User: My target is a response regulator receiver domain protein from Alphaproteobacteria, and my binder is a nanobody.

Target sequence: MTAADPTCLRNKRILVVEDEMLIALAYEDMLTGLGCVPIGPAPSVERALLLLDDHVPDAAILDGNLNGQLSTPVAQRLCDGNIPFLLVTGYETMATADPVLRHARRVSKPVNPRRLLAEMVQAFCAC

Starting nanobody: QVQLQESGGGLVQAGGSLRLSCAGSGRSLIGYIIAWFRQAPGKEREFVSSIRVRTGRTVYRDSVKGRFTIARDNAANAVYLQMNSLKPEDTAVYYCAAVNLYDYDKYWGQGTQVTVSS

In silico complex, binder last:
Amino acid sequence: MTAADPTCLRNKRILVVEDEMLIALAYEDMLTGLGCVPIGPAPSVERALLLLDDHVPDAAILDGNLNGQLSTPVAQRLCDGNIPFLLVTGYETMATADPVLRHARRVSKPVNPRRLLAEMVQAFCAC
Amino acid sequence: QVQLQESGGGLVQAGGSLRLSCAGSGRSLIGYIIAWFRQAPGKEREFVSSIRVRTGRTVYRDSVKGRFTIARDNAANAVYLQMNSLKPEDTAVYYCAAVNLYDYDKYWGQGTQVTVSS
């Protein structure tokens, strides 16, 4: 499989919402290596909403569950603002919860960086 | 499968220096981001510095920038944190951690105490 061309991702401000600090670090490292500008990381729904009060990101990578809380309020805020996002989830039962999460573009855990990149190009670079 | 062993902690006076080591065993660290976190009593664990071992790219928390240096030694399969100009607020248990998104691997060391006295 040819690697996706990440050129369209350069300089995009990408919000990272992830409660596991090591995974968040790895996302920030990957985004920086792609020439993106990471916003966050936000470890909770509350912190993500506060960041969205102060920033208008170009896109987001959103974990489906933040410390046992569904990320629905963040996903809804992103949809209301027409901000594309990828939902990263390790649990298919989230599809039965809320429409905004159920219909979101998903990346299953464990996350392969090549697959994540391909999904980011498709979701964040749609022209 | 990666085991991390921190060393180099101790008691030091303000303005002093310490060098922390994070030695990896079981697998090469080359595929990992190695990070130092710290946790003071009653506070949340916080990021200090990281290095992408393959490329040598580094990141620092703002409050330690210019005072701390993270470096790799691939031959020793280790990462070091040189801490200069230490302040009492740097007092914490310092943890080494390894993360690799490719395999979704996450490992924490046991921690080493750093105490900076006035």

Where do they meet?

Expert: The site is largely helical. Target residues M21, L22, I23, L25, A26 and Y27 form a hydrophobic patch beside V111 and P113, bordered by acidic E20, E28 and D29. The nanobody, numbered sequentially rather than by an antibody scheme, covers it with both CDR loops and framework. All structures and binding effects here are computed, not measured, and may be mistaken.

User: Would S to F at position 50, together with V to W at position 99, disrupt the nanobody's binding?

Expert: Yes, predicted binding is severely disrupted. In the starting design, S50 in CDR2 grazes target L25, and V99 in CDR3 rests on target L22 and A26. The candidate has no reliable bound structure. Crowding by the large rings is plausible, though this pair cannot separate their effects. The starting design remains the incumbent, the best so far.

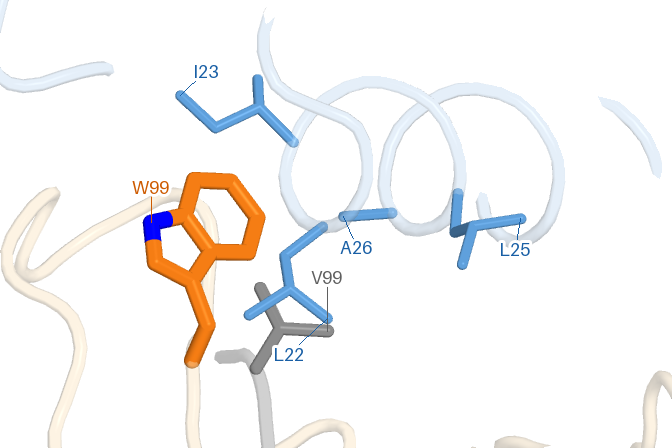
V to W at position 99 near target L22, I23, L25 and A26, with the old side chain gray, the new one orange and target residues blue. Throughout, dashed lines are the polar contacts of just the one model drawn; only those that persist from model to model count as bonds in the text.

User: Does L to Y at position 101, with Y to Q at position 104, bring stronger binding than the incumbent's?

Expert: No, predicted binding weakens, so both are dropped. In CDR3, L101 meets target I23, A26, Y27 and P113; tyrosine trades I23 for V111. Binder Y104 lies against target I23, K109, P110 and V111, whereas glutamine keeps only I23. Losing that ring may be costly, but neither replacement is isolated.

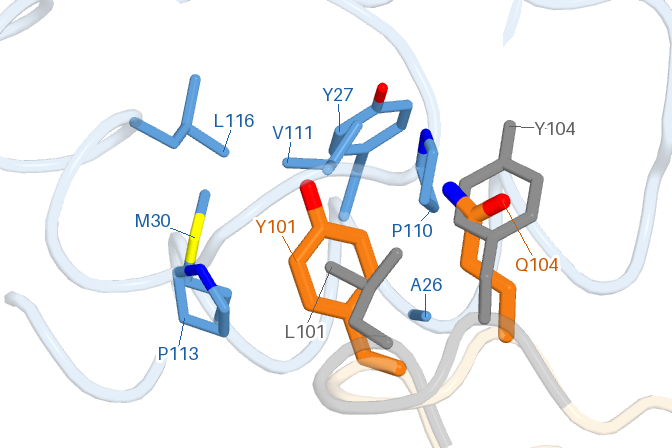
L to Y at position 101 and Y to Q at position 104, near target A26, Y27, V111 and P113.

User: My colleague thinks L to M at position 101 makes a poorer binder than the incumbent. Is that true?

Expert: No, modelled binding is comparable. Methionine keeps target A26 and Y27 but lets go of I23 and P113, suggesting that those contacts are dispensable here. Leucine stays.

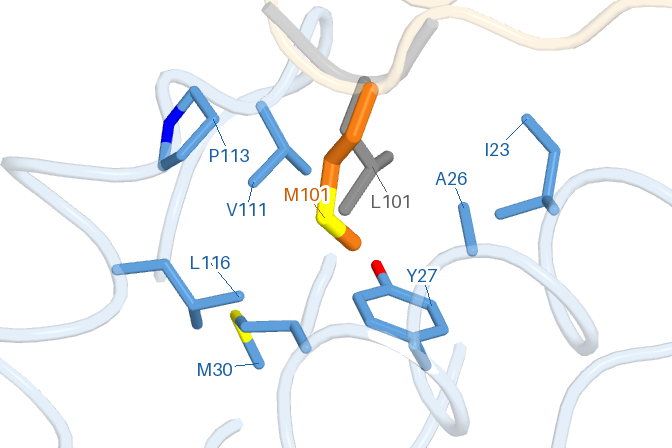
L to M at position 101, near target I23, A26, Y27 and P113.

User: Indicate whether A to Y at position 97 raises, lowers or preserves binding.

Expert: It lowers predicted binding greatly. A97, at the base of CDR3, sits against target L22, and with tyrosine the nanobody cannot be placed with confidence. There is probably room for little beyond a methyl group, and alanine is retained.

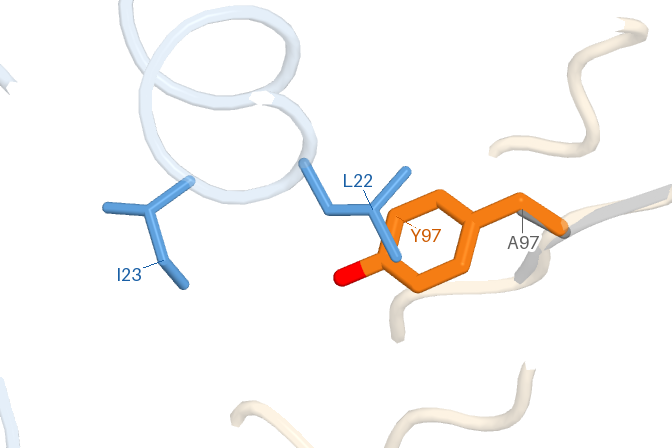
A to Y at position 97, overlaid on the earlier design's pose beside target L22 and I23.

User: True or false: with Y to F at position 104, the nanobody no longer binds as well as the incumbent.

Expert: False; it is expected to bind about as well. Phenylalanine keeps target I23 and V111 and exchanges K109 and P110 for A26, Y27 and P113. Some contacts elsewhere lapse, including binder R57's hydrogen bond to the backbone of target D29. The hydroxyl seems unnecessary, but with no gain, tyrosine stays.

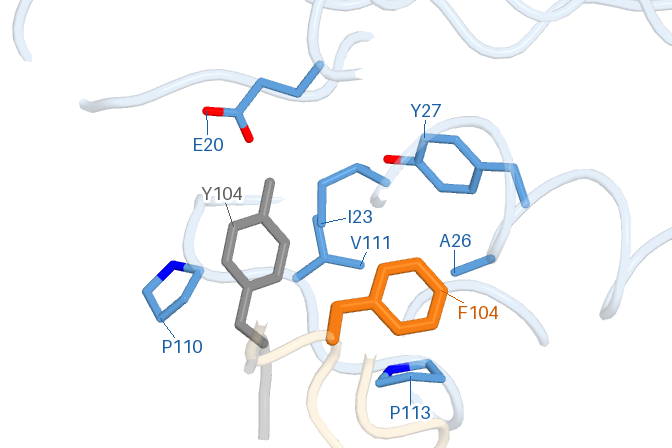
Y to F at position 104, near target I23, A26, Y27, V111 and P113.

User: Imagine a candidate differing from the incumbent only by V to W at position 99. How would its affinity compare?

Expert: Predicted affinity is far lower. Valine's fit against target L22 and A26 gives way to an uncertain placement of the whole binder. Tryptophan therefore does harm even without the replacement at position 50, probably through its bulk, and is discarded.

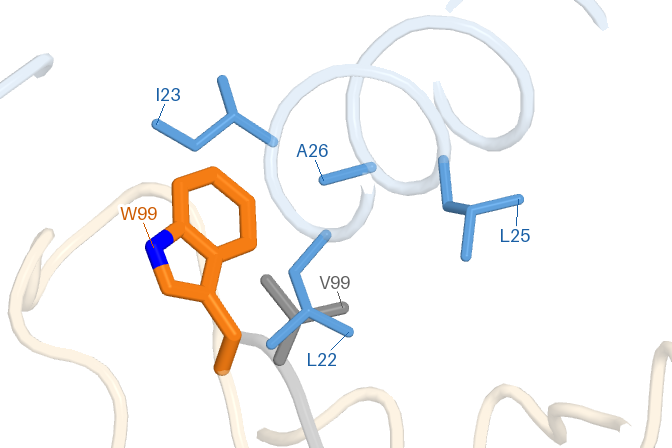
V to W at position 99, near target L22, I23, L25 and A26.

User: Would D to T at position 103 disrupt binding?

Expert: No, it enhances predicted binding, and this candidate becomes the incumbent. D103 in CDR3 has no lasting target contact, while threonine brushes target V111 and P113. Neighbouring Y104 gains target A26, Y27 and P113, although binder I33 and L101 lose A26. Removing a charge beside a hydrophobic patch may help the loop settle differently.

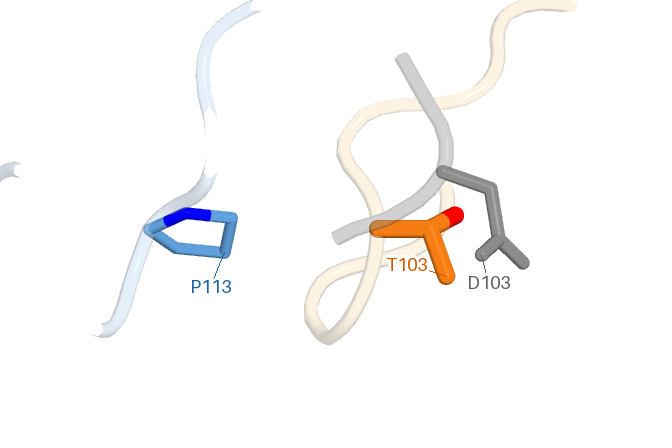
D to T at position 103, near target P113.

User: Does Y to S at position 104 strengthen binding over the incumbent's?

Expert: No, modelled binding weakens sharply, so tyrosine is kept. Its ring covers target A26, Y27, V111 and P113, whereas serine only skims P110 and V111. Binder L101 picks up A26, Y27 and P113, but apparently cannot make up for the broad aromatic surface.

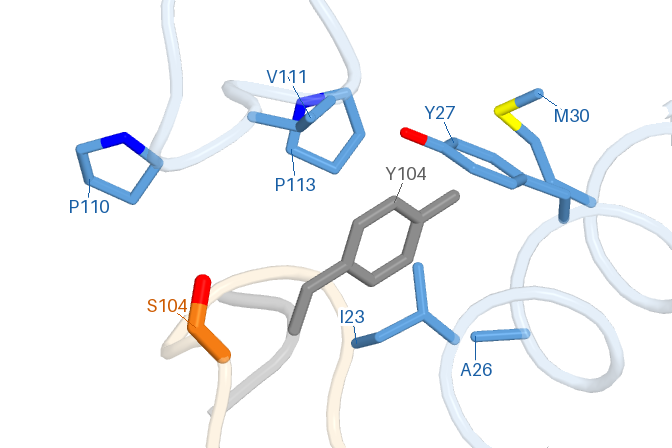
Y to S at position 104, near target A26, Y27, P110, V111 and P113.

User: My colleague expects poorer binding from N to D at position 100 plus K to R at position 106. Do you agree?

Expert: No, predicted binding is comparable, and the incumbent stands. Neither residue at CDR3 position 100 steadily touches the target. Arginine, like lysine at 106, forms a salt bridge with target E20 and leans on L22 and I23, so the chemistry changes little.

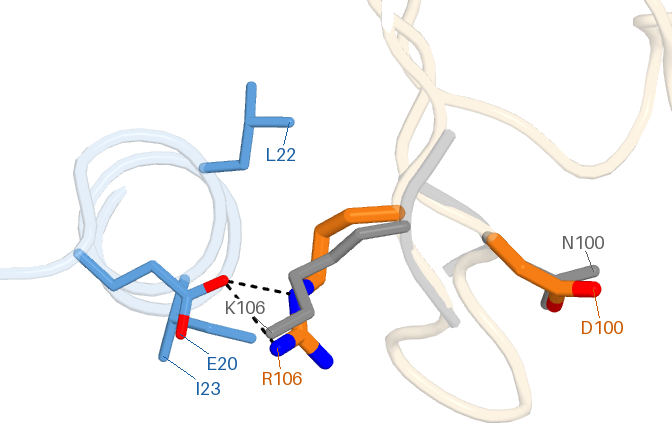
N to D at position 100 and K to R at position 106, with target E20, L22 and I23.

User: Does Y to N at position 102 raise, lower or preserve binding?

Expert: It raises predicted binding, giving a new incumbent. Both side chains at this CDR3 position merely graze target P113. Elsewhere, binder F47 gains target M21, binder R52 gains packing against target D29, and binder L101 regains target A26, while binder R57 loses its salt bridge to D29. The local contacts do not explain the improvement.

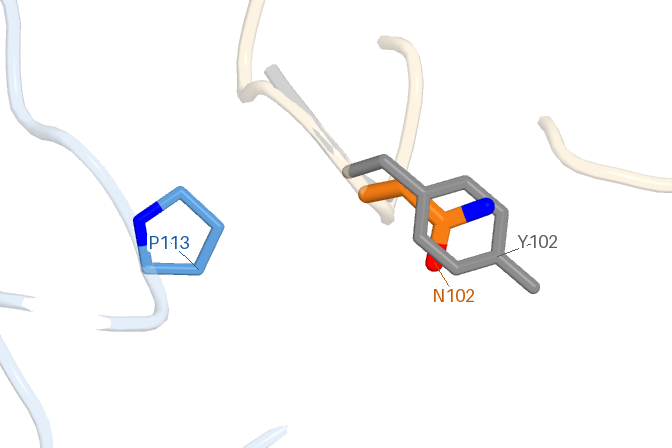
Y to N at position 102, near target P113.

User: True or false: with V to M at position 99 and L to K at position 101, binding falls short of the incumbent's.

Expert: True, it is predicted to bind less well, and neither is kept. Methionine adds target I23 to valine's L22 and A26. L101 now touches target A26 and D29; lysine loses A26 but forms a salt bridge with D29. The flexibility of these long side chains may offset the new contacts, though their separate effects are unknown.

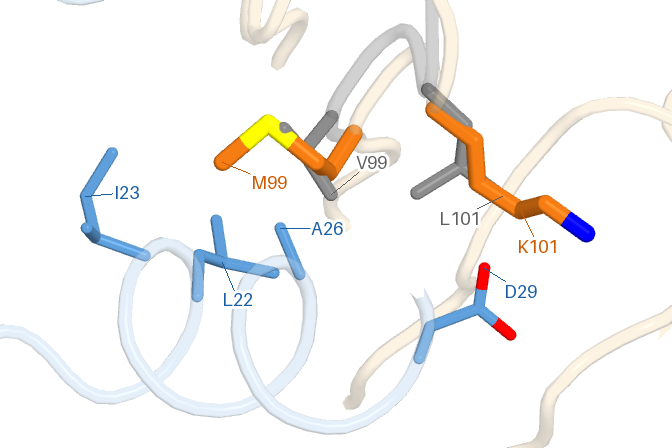
V to M at position 99 and L to K at position 101, near target L22, I23, A26 and D29.

User: Imagine the incumbent with V to I at position 99 and N to D at position 100. How would affinity compare?

Expert: Computed affinity is higher, and both pass into the incumbent. Isoleucine keeps target L22 and A26 and reaches I23, while position 100 still makes no steady contact. Binder Y104 also gains target N112. A slightly larger side chain with valine's branching plausibly fills the space better, but aspartate may contribute too.

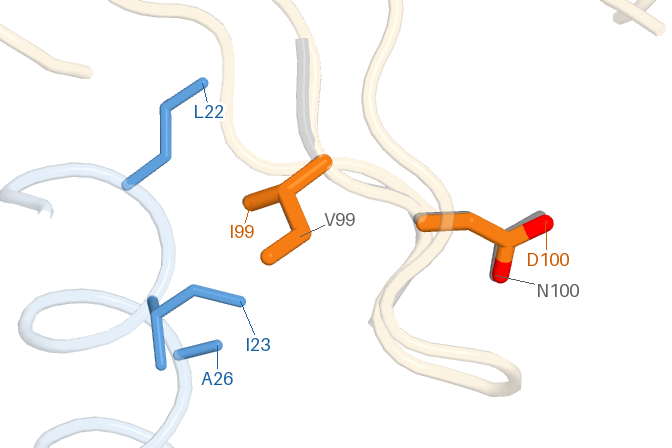
V to I at position 99 and N to D at position 100, with target L22, I23 and A26.

User: Would A to Y at position 35 disrupt binding?

Expert: Yes, predicted binding suffers greatly, so alanine stays. A35 in CDR1 lightly touches target L22 and L25. Tyrosine presses against both, but binder I33, F47 and L101 lose target L25, M21 and A26, respectively. The ring may wedge the surfaces apart.

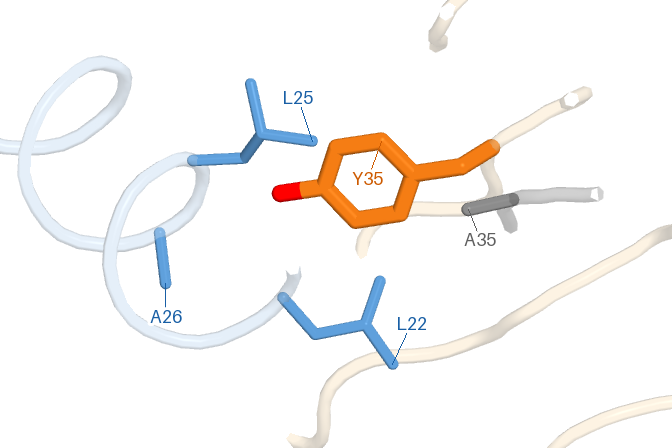
A to Y at position 35, near target L22, L25 and A26.

User: Does K to I at position 106 bring stronger binding?

Expert: No; modelled binding roughly matches the incumbent's, and lysine remains. Isoleucine keeps the packing against target L22 and I23 without the salt bridge to E20, suggesting that nonpolar contact can suffice here.

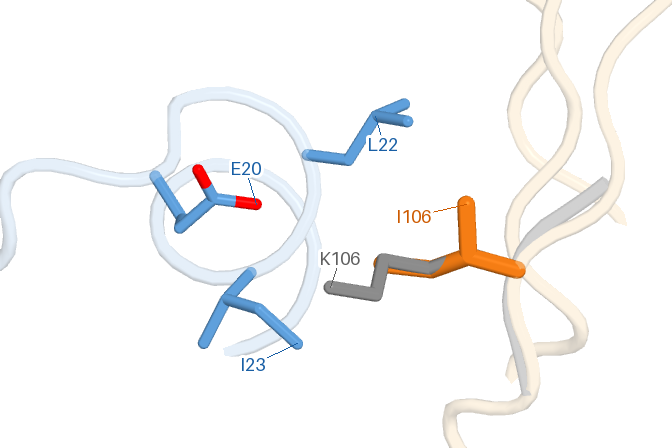
K to I at position 106, near target E20, L22 and I23.

User: My colleague suspects N to D at position 102 weakens binding. What is your opinion?

Expert: Expected binding is about the same, and asparagine stays. Either residue only skims target P113, and binder Y104's loss of target N112 carries no evident cost. This peripheral position seems to tolerate a negative charge.

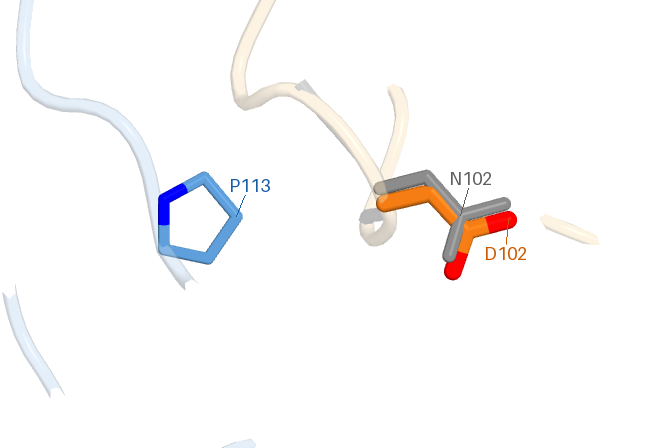
N to D at position 102, near target P113.

User: Which design is best overall?

Expert: The one combining V to I at position 99, N to D at position 100, Y to N at position 102 and D to T at position 103. It is predicted to bind far better than the start, with a confidently modelled interface.

Final sequence: QVQLQESGGGLVQAGGSLRLSCAGSGRSLIGYIIAWFRQAPGKEREFVSSIRVRTGRTVYRDSVKGRFTIARDNAANAVYLQMNSLKPEDTAVYYCAAIDLNTYDKYWGQGTQVTVSS

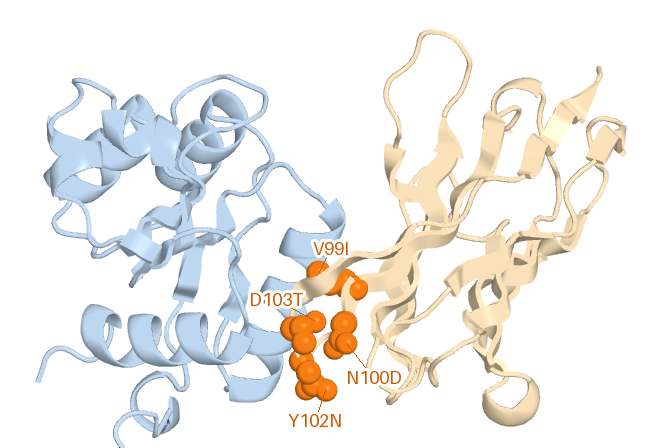
The whole final complex, with the target pale blue, the binder pale orange and side chains that differ from the start as orange spheres.

User: What does this target want from a binder?

Expert: The predictions favor a close-fitting hydrophobic face. Binder I33, F37, F47, A97 and W108 cover target M21, L22 and L25, while binder R52 and R57 form salt bridges with target D29 and E28. Of these binder positions, only 97 is varied here.

In CDR3, they favor a modest branched side chain at 99, leucine or methionine at 101, and an aromatic ring at 104 against target A26, Y27, V111 and P113. Small polar residues suit 102, and threonine beats aspartate at 103. Position 106 accepts lysine, arginine or isoleucine, all of which lie against target L22 and I23. The predictions disfavor stripping the ring from 104 or putting large aromatics at 35, 97 or 99, where the target helix appears to leave little room.